User: The target is a FecR family protein from Rhodospirillales: MLPDRNPGFGRRLFLRMTTALCAAMGLPGLALAADSVGAVTKLRGQARAARSGGNVMLAEPAKKDDGTMVAGTPIEAGDGIVTGPGARLKIEFKDGSVITLGENSKLNIDTAKFAGSKRDIAATLLDGVVRAAVAKAGEGSSFEISSSLVTSAARGTEWIMSIRDQTTSLLVLEGTVNAKGIGETLDDLPNAPISKGVDLGQKQGLAVGEPARALGMDPNDMGKVINWKAEKIDKLVSSTEF
The starting minibinder is: DDDFEEFYALVLARAEELFREWAAALASGEMSREEVLAKADEKRRIIERFSGDSPSFQNFKREILRLFDEFMASVQ

Structure prediction before any mutation:
């Protein structure tokens, strides 16, 4: 009986692992091509990924003087990605889905699994701004981006999540995104919204902030659709464009 | 413009709703003065710890803390 184990033959990697096996598991060079979930396709400024073996500086694809191409840095599940001031970072996943991080952003790639036409990707934005363009996938697939306040889930869509001043905002650029509030109220009010979510269409969005949670506002009561004004849309879009 | 002005206005309106609910609970005897003050102080302390650098966040924080102070003074 094998739980899941991985084809890099680090099957024992899922165990707490003892000495030598953990060291073998931690050799990123051996696992990069086989265990990658995507790669950097464009970079402006500085960006890094935090991994068990330490930080990796991210680089976009490049063409050498002799005409050969150097691929962009592979991305692994579990990476904690950080971008610097003025940065833009684009990552393409194996299914063709793309994320772009703006400046001063922190994103954890929590899960990225691909099996046939099915894809399951989950990421957590800790700070900054992320834009996702999600490829269509087989039934039962998922693509989610969360903050501490909101989970946004989409299929075949494009949207932006931004965190600023203790507040998560969403803007849908194309398609439909389901947004669900996360967690407990900070009040004695029972049953923090385990909401059905709200569906957001093009140019729609919402904002959910910690001050609202402190006052016991249900995120879905604040989920009245916000039709973003053009200048706010332009500001969010430009924060994730090169 | 600040991206969150409309959101902050909703939060301020919710705070005033909450004060009315607490005042009603006090008047009906559902909550004691001590209970109302304790809940208001708890929420005020949580909000006071939030930080942000935009002008609209700073204005919002100043205004909501002022509203809490006014409410708590009116209950005492």
């Amino acid at each position: 009986m094998l739980p899941d184990r991985n084809p890099g033959f680090g099957r024992r990697l899922f165990l707490r692992m003892t000495t030598a096996l953990c060291a073998a598991m931690g050799l990123p060079g051996l696992a990069l091509a086989a265990d990658s979930v995507g790669a950097v396709t464009k970079l402006r400024g500085q960006a890094r990924a935090a991994r068990s073996g330490g930080n990796v500086m991210l680089a976009e694809p490049a063409k050498k003087d002799d005409g050969t191409m150097v691929a962009g840095t592979p991305i692994e599940a579990g990476d904690g990605i950080v971008t610097g001031p003025g940065a833009r970072l684009k990552i393409e996943f194996k299914d063709g889905s793309v994320i772009t991080l703006g400046e001063n952003s922190k994103l954890n790639i929590d899960t990225a699994k691909f099996a046939g036409s099915k894809r399951d990707i989950a990421a957590t934005l800790l700070d900054g701004v992320v834009r996702a363009a999600v490829a269509k996938a087989g039934e039962g697939s998922s693509f989610e981006i969360s903050s501490s306040l909101v989970t946004s889930a989409a299929r075949g869509t494009e949207w932006i999540m931004s965190i600023r001043d203790q507040t998560t905002s969403l803007l849908v650029l194309e398609g439909t995104v389901n947004a669900k509030g996360i967690g407990e109220t900070l009040d004695d009010l029972p049953n923090a919204p385990i909401s059905k979510g709200v569906d957001l269409g093009q140019k729609q969005g919402l904002a959910v902030g910690e001050p609202a949670r402190a006052l016991g506002m249900d995120p879905n009561d604040m989920g009245k659709v916000i039709n973003w004004k053009a200048e706010k849309i332009d500001k969010l879009v430009s924060s994730t464009e090169f | 413009d600040d991206d969150f002005e409309e959101f902050y206005a909703l939060v301020l309106a919710r705070a005033e709703e909450l004060f009315r609910e607490w005042a009603a609970a006090l008047a009906s005897g559902e909550m004691s003065r001590e209970e109302v003050l304790a809940k208001a102080d708890e929420k005020r302390r949580i909000i006071e710890r939030f930080s942000g650098d935009s002008p609209s966040f700073q204005n919002f924080k100043r205004e909501i803390l002022r509203l809490f102070d006014e409410f708590m003074a009116s209950v005492q």
Where do they meet?

Reply: The binder's N-terminal loop and first helix lie against target strand residues, including R164, T167 and A207, and a helical stretch around P211, A212 and L215. Its other helices also reach that stretch, and the loop between them meets target D165. Here, residues numbered up to 76 are the binder's, and all higher numbers are the target's. Every structure and binding verdict is a computed prediction, not a measurement.

User: Following A15F, how does the binder compare with the starting design?

Reply: It is predicted to bind worse. A15, in the first helix, only grazes target L215, and with phenylalanine the model finds no reliable binding arrangement. The ring may be too bulky there. The starting design remains the incumbent.

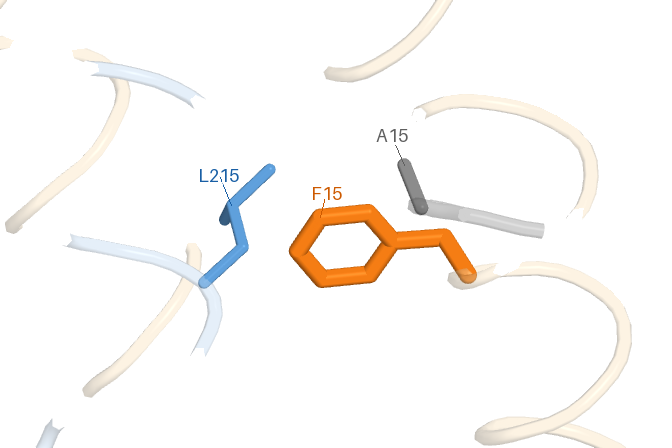
A15F beside target L215, with the old side chain gray, the new one orange and target residues blue. These views use one predicted model apiece and draw its polar contacts as dashes; some don't hold up in repeat predictions, and the text doesn't count them.

User: Is D3E+F7Y+F50L beneficial, detrimental or neutral?

Reply: Beneficial, by prediction, and it becomes the incumbent. In the first helix, Y7 keeps the ring against target T167, A207 and A212 and adds hydrogen bonds to the backbone of G209 and A212. E3 reaches L236, while the smaller loop residue L50 keeps E210 and P211 but lets go of Q166 and A214. Tyrosine's hydroxyl suits exposed backbone, but this round cannot apportion credit.

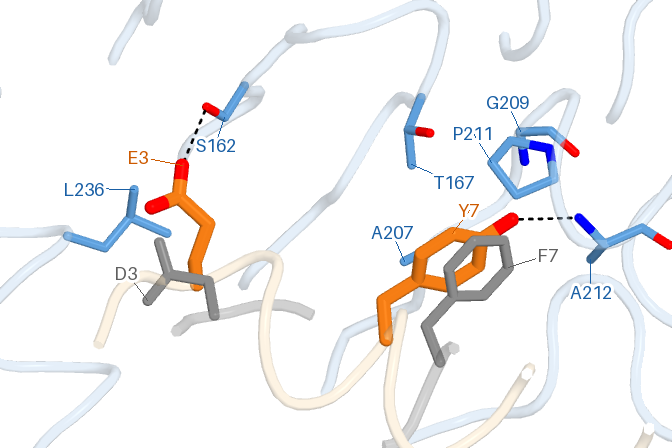
F7Y and D3E with target S162, T167, A207, G209, A212 and L236.

User: Would you expect F4D to destabilise the complex?

Reply: No, predicted stability stays about the same. This N-terminal loop residue gives up ring contacts with target I163, R164, T167 and S169 for a salt bridge to K232, and binder D1 pairs with R164. The new charge pairs may offset the lost packing. The incumbent keeps F4.

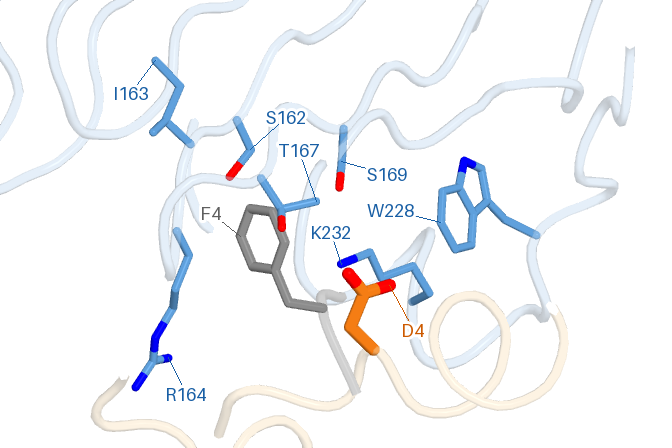
F4D among target I163, R164, T167, S169 and K232.

User: What is the expected binding outcome of I46R?

Reply: Probably much improved binding, and the change is kept. In the second helix, I46 simply rests against target A214. Arginine preserves that contact and hydrogen-bonds to the backbone of R213, while binder E6 gains a salt bridge to K232. These bonds apparently outweigh the positive charge of R213 nearby.

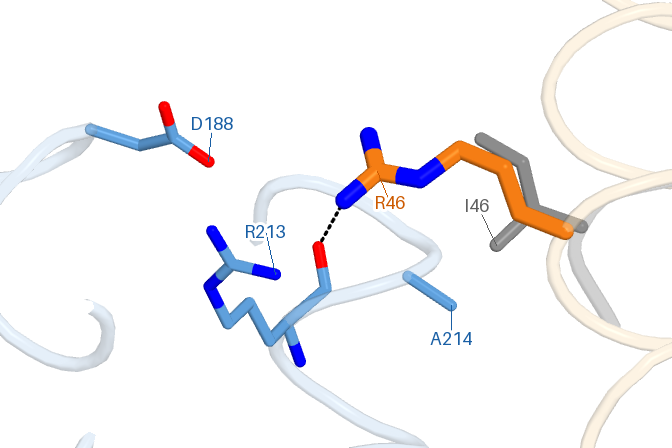
I46R near target D188, R213 and A214.

User: How does V11I compare with the incumbent?

Reply: It is predicted to bind worse, so V11 stays. Valine, in the first helix, nestles against target P211, A212 and L215. Isoleucine keeps the first two but exchanges L215 for M217, suggesting that even one extra carbon shifts a snug fit.

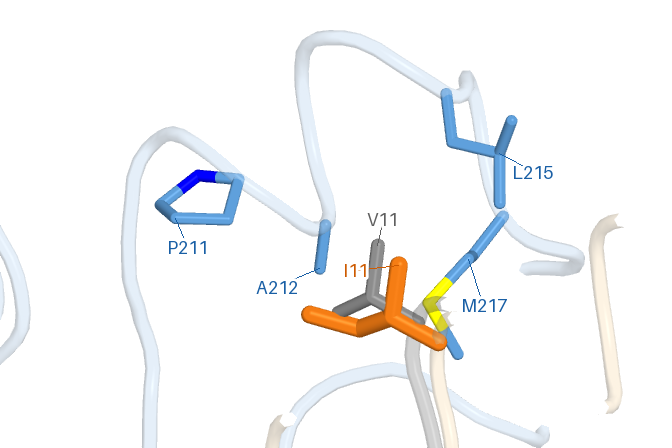
V11I with target P211, A212, L215 and M217.

User: Which label fits E6Q: beneficial, detrimental or neutral?

Reply: Detrimental, in the prediction. E6, early in the first helix, forms a salt bridge with target K232. Glutamine is similar in size but uncharged, and lies against W228 instead. The charge seems to matter, and E6 is retained.

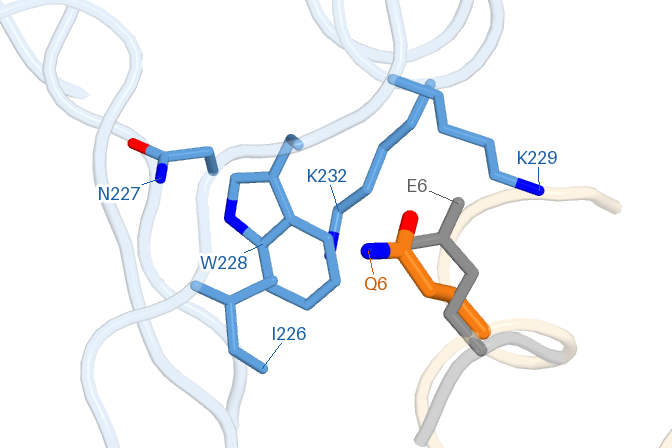
E6Q near target I226, W228 and K232.

User: Would E3Y destabilise the complex?

Reply: Yes, the complex is likely to be strongly destabilised. In the N-terminal loop, E3 touches target W228, whereas tyrosine hydrogen-bonds to S162 and contacts L236. Binder E6 loses its bridge to K232, though E5 picks one up. The ring may push this segment into a poorer arrangement. E3 stays.

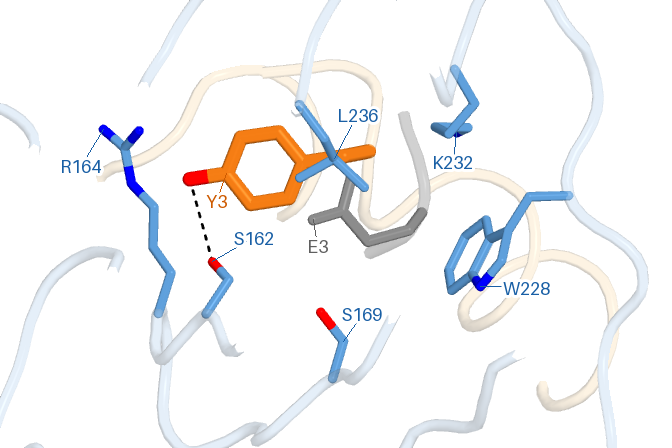
E3Y with target S162, W228, K232 and L236.

User: What do you expect from D53Y+F57R+F68L?

Reply: Probably greatly diminished binding, so the set is dropped. Loop residue 53 keeps its backbone hydrogen bond to target D165. In the third helix, R57 adds hydrogen bonds to T167 and the D165 backbone, but L68 lacks the contact F68 makes with L215. Binder V11 also loses L215. Poorer nonpolar packing could be responsible, though no single change can be blamed.

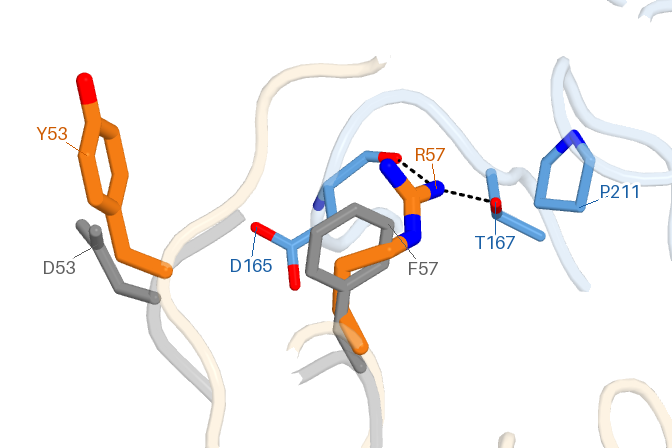
F57R and D53Y near target D165, T167 and P211.

User: Following F4L, how does binding compare?

Reply: It is predicted to be better, giving a new incumbent. Leucine keeps target R164 and T167 while releasing the ring's contacts with S162, I163 and S169. Binder E3 now hydrogen-bonds to S162, and R46 reaches L186. The smaller side chain may leave its neighbour room to settle.

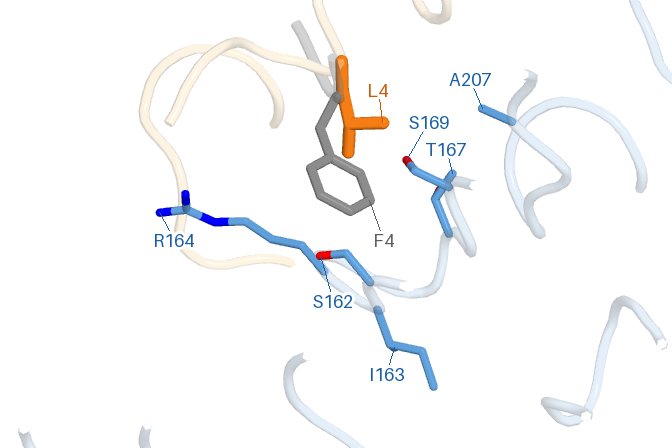
F4L with target S162, I163, R164, T167 and S169.

User: How would you label R45Q?

Reply: Detrimental, as modelled, and R45 stays. Neither arginine nor glutamine at this second-helix position touches the target consistently, and binder E3 even gains contact with K232. The contacts do not explain the decline.

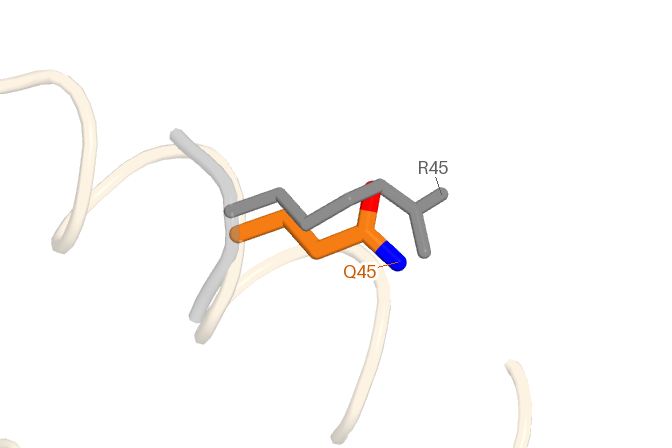
R45Q, with no target residue close enough to be drawn.

User: Would you expect L4I to destabilise the complex?

Reply: Yes, the predicted destabilisation is large, so L4 remains. Leucine lies against target R164 and T167, but isoleucine merely brushes S169, and binder E3 loses its bond to S162. Branching next to the backbone may be the problem, since phenylalanine, aspartate and leucine all branch further out.

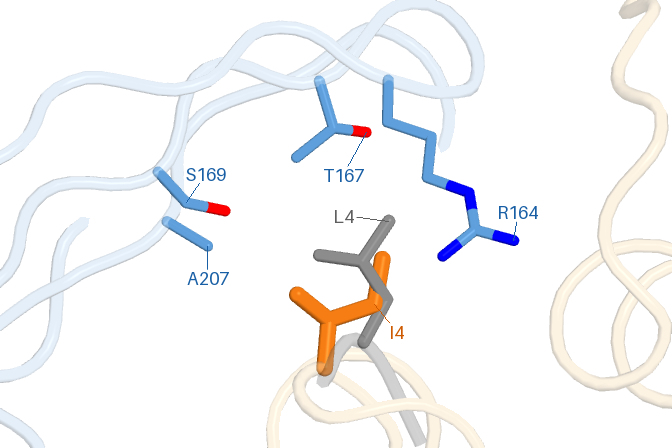
L4I near target R164, T167, S169 and A207.

User: What is the expected outcome of Y7F+L50M+I64F?

Reply: Probably much weaker binding, and none is adopted. Without the hydroxyl, F7 loses the hydrogen bonds to the backbone of target G209 and A212. M50 adds contact with Q166, and F64, in the third helix, touches L215 as isoleucine does. The missing hydroxyl is a plausible cause, but it is not tested alone.

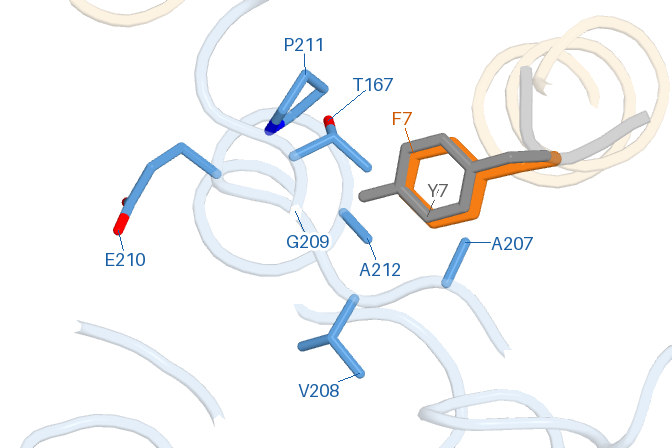
Y7F with target T167, A207, G209, P211 and A212.

User: How does E6M+L50G+G52I compare with the incumbent?

Reply: It is predicted to bind far worse and is discarded. No dependable bound structure emerges, so the new contacts are unknown. The changes remove the charge that pairs with target K232, strip away the side chain covering E210 and P211, and replace a flexible loop glycine near D165. Any of these could contribute.

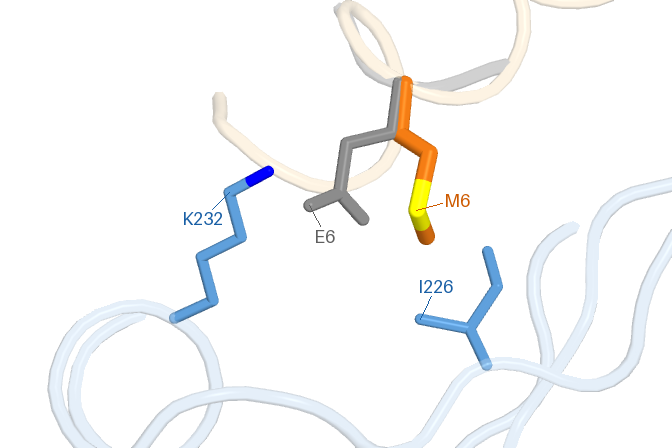
E6M near target I226 and K232, with the variant laid onto the earlier design's pose.

User: Is I64T beneficial, detrimental or neutral?

Reply: Strongly detrimental, by prediction. I64 contacts target L215, while the smaller, polar threonine makes no lasting contact. Further away, binder L4 loses R164 and R46 loses L186. Isoleucine may help hold the binder's helices in position, and it stays.

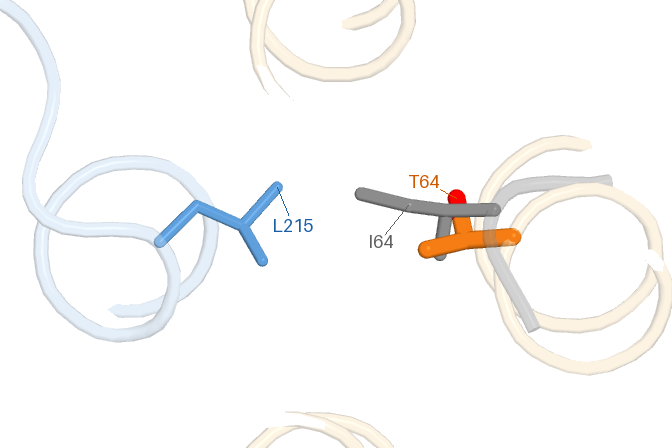
I64T beside target L215.

User: Would L10W destabilise the complex?

Reply: No, the complex is likely stabilised, and this becomes the incumbent. L10, in the first helix, has no consistent target partner. Tryptophan spans target A212, M217, G223 and K224, and binder E6 gains I226, although L18 and I64 ease away from L215. The broad ring appears to cover surface that leucine cannot reach.

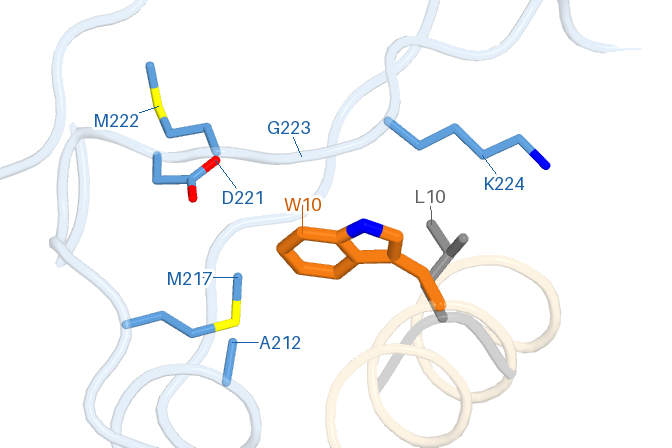
L10W with target A212, M217, G223 and K224.

User: What binding outcome do you expect for I64K?

Reply: Probably sharply diminished binding, so I64 is kept. Isoleucine now only skims target L215, whereas lysine contacts it and hydrogen-bonds to the P211 backbone. However, binder K43 loses its salt bridge to D187, and R46 its bond to the A214 backbone. As with threonine, a polar group here may disturb how the helices sit.

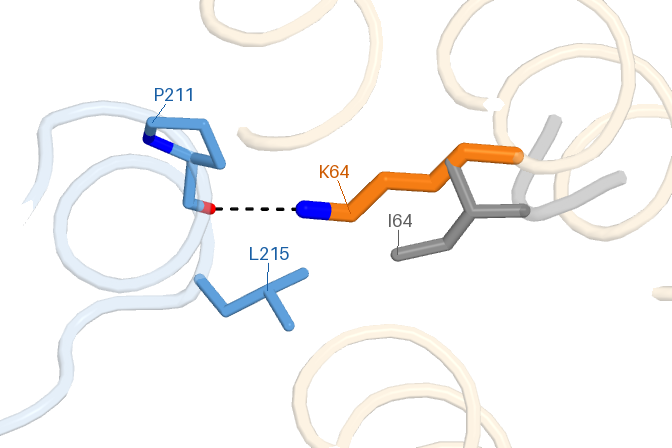
I64K near target P211 and L215.

User: Following R14E, how does the binder compare?

Reply: It is predicted to bind comparably, and the incumbent stands. Both side chains lie against target M217 from the first helix. Reversing the charge makes little difference, suggesting that the contact relies on the side chain's carbon stem.

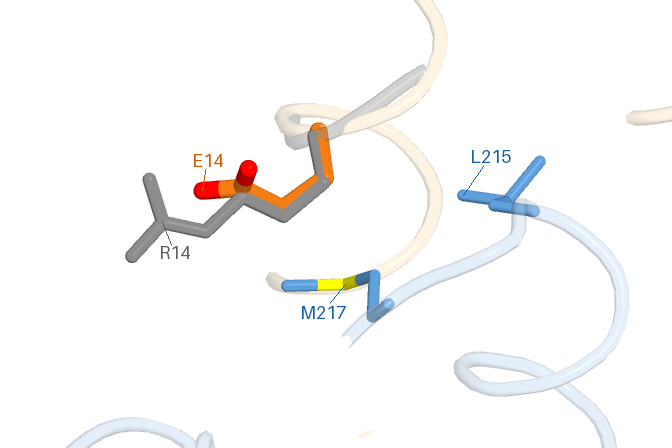
R14E beside target L215 and M217.

User: Which label fits Y7W?

Reply: Strongly detrimental, in the prediction, so Y7 stays. Tryptophan hydrogen-bonds to target T167 and reaches V208 and K224, but gives up P211 and the backbone bonds to G209 and A212. Binder E6 also loses I226 and K232. A larger ring evidently cannot substitute for a well-placed hydroxyl.

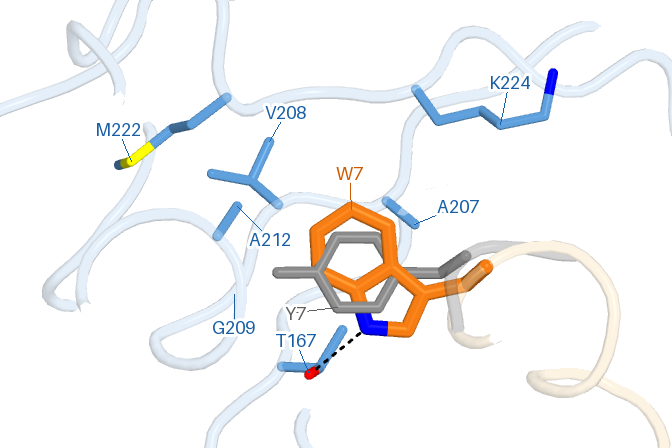
Y7W with target T167, A207, V208, G209, A212 and K224.

User: Which design is best overall?

Reply: The one carrying D3E+F4L+F7Y+L10W+I46R+F50L, which is predicted to bind far better than the start, with a confidently modelled interface.
Its sequence is: DDELEEYYAWVLARAEELFREWAAALASGEMSREEVLAKADEKRRRIERLSGDSPSFQNFKREILRLFDEFMASVQ

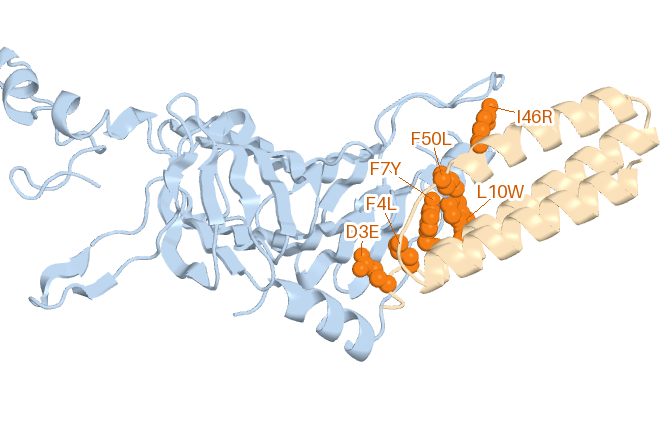
The whole final complex, with the target pale blue, the binder pale orange and side chains that differ from the start as orange spheres.

User: What does this target want from a binder?

Reply: The predictions favor a first helix fitted closely to the target's A207 to M217 stretch. That means tyrosine at 7 to bond with the G209 and A212 backbone, tryptophan at 10 to cover M217, G223 and K224, and compact valine at 11 and alanine at 15 beside L215. Nearer the N-terminus, they favor leucine at 4 against T167 and glutamate at 6 facing K232.

In the second helix they favor arginine at 46, which in the final model bonds to the A214 backbone and pairs with D187, as binder K43 also does. Nonpolar L50, F60 and F68 meet P211 or L215, and the loop at 51 to 54 hydrogen-bonds to D165 and Q166, though none of these is tested alone. Position 14 tolerates either charge.

They disfavor tyrosine at 3, isoleucine at 4 or 11, tryptophan at 7, phenylalanine at 15, glutamine at 6 or 45, and polar side chains at 64, even one that adds a hydrogen bond.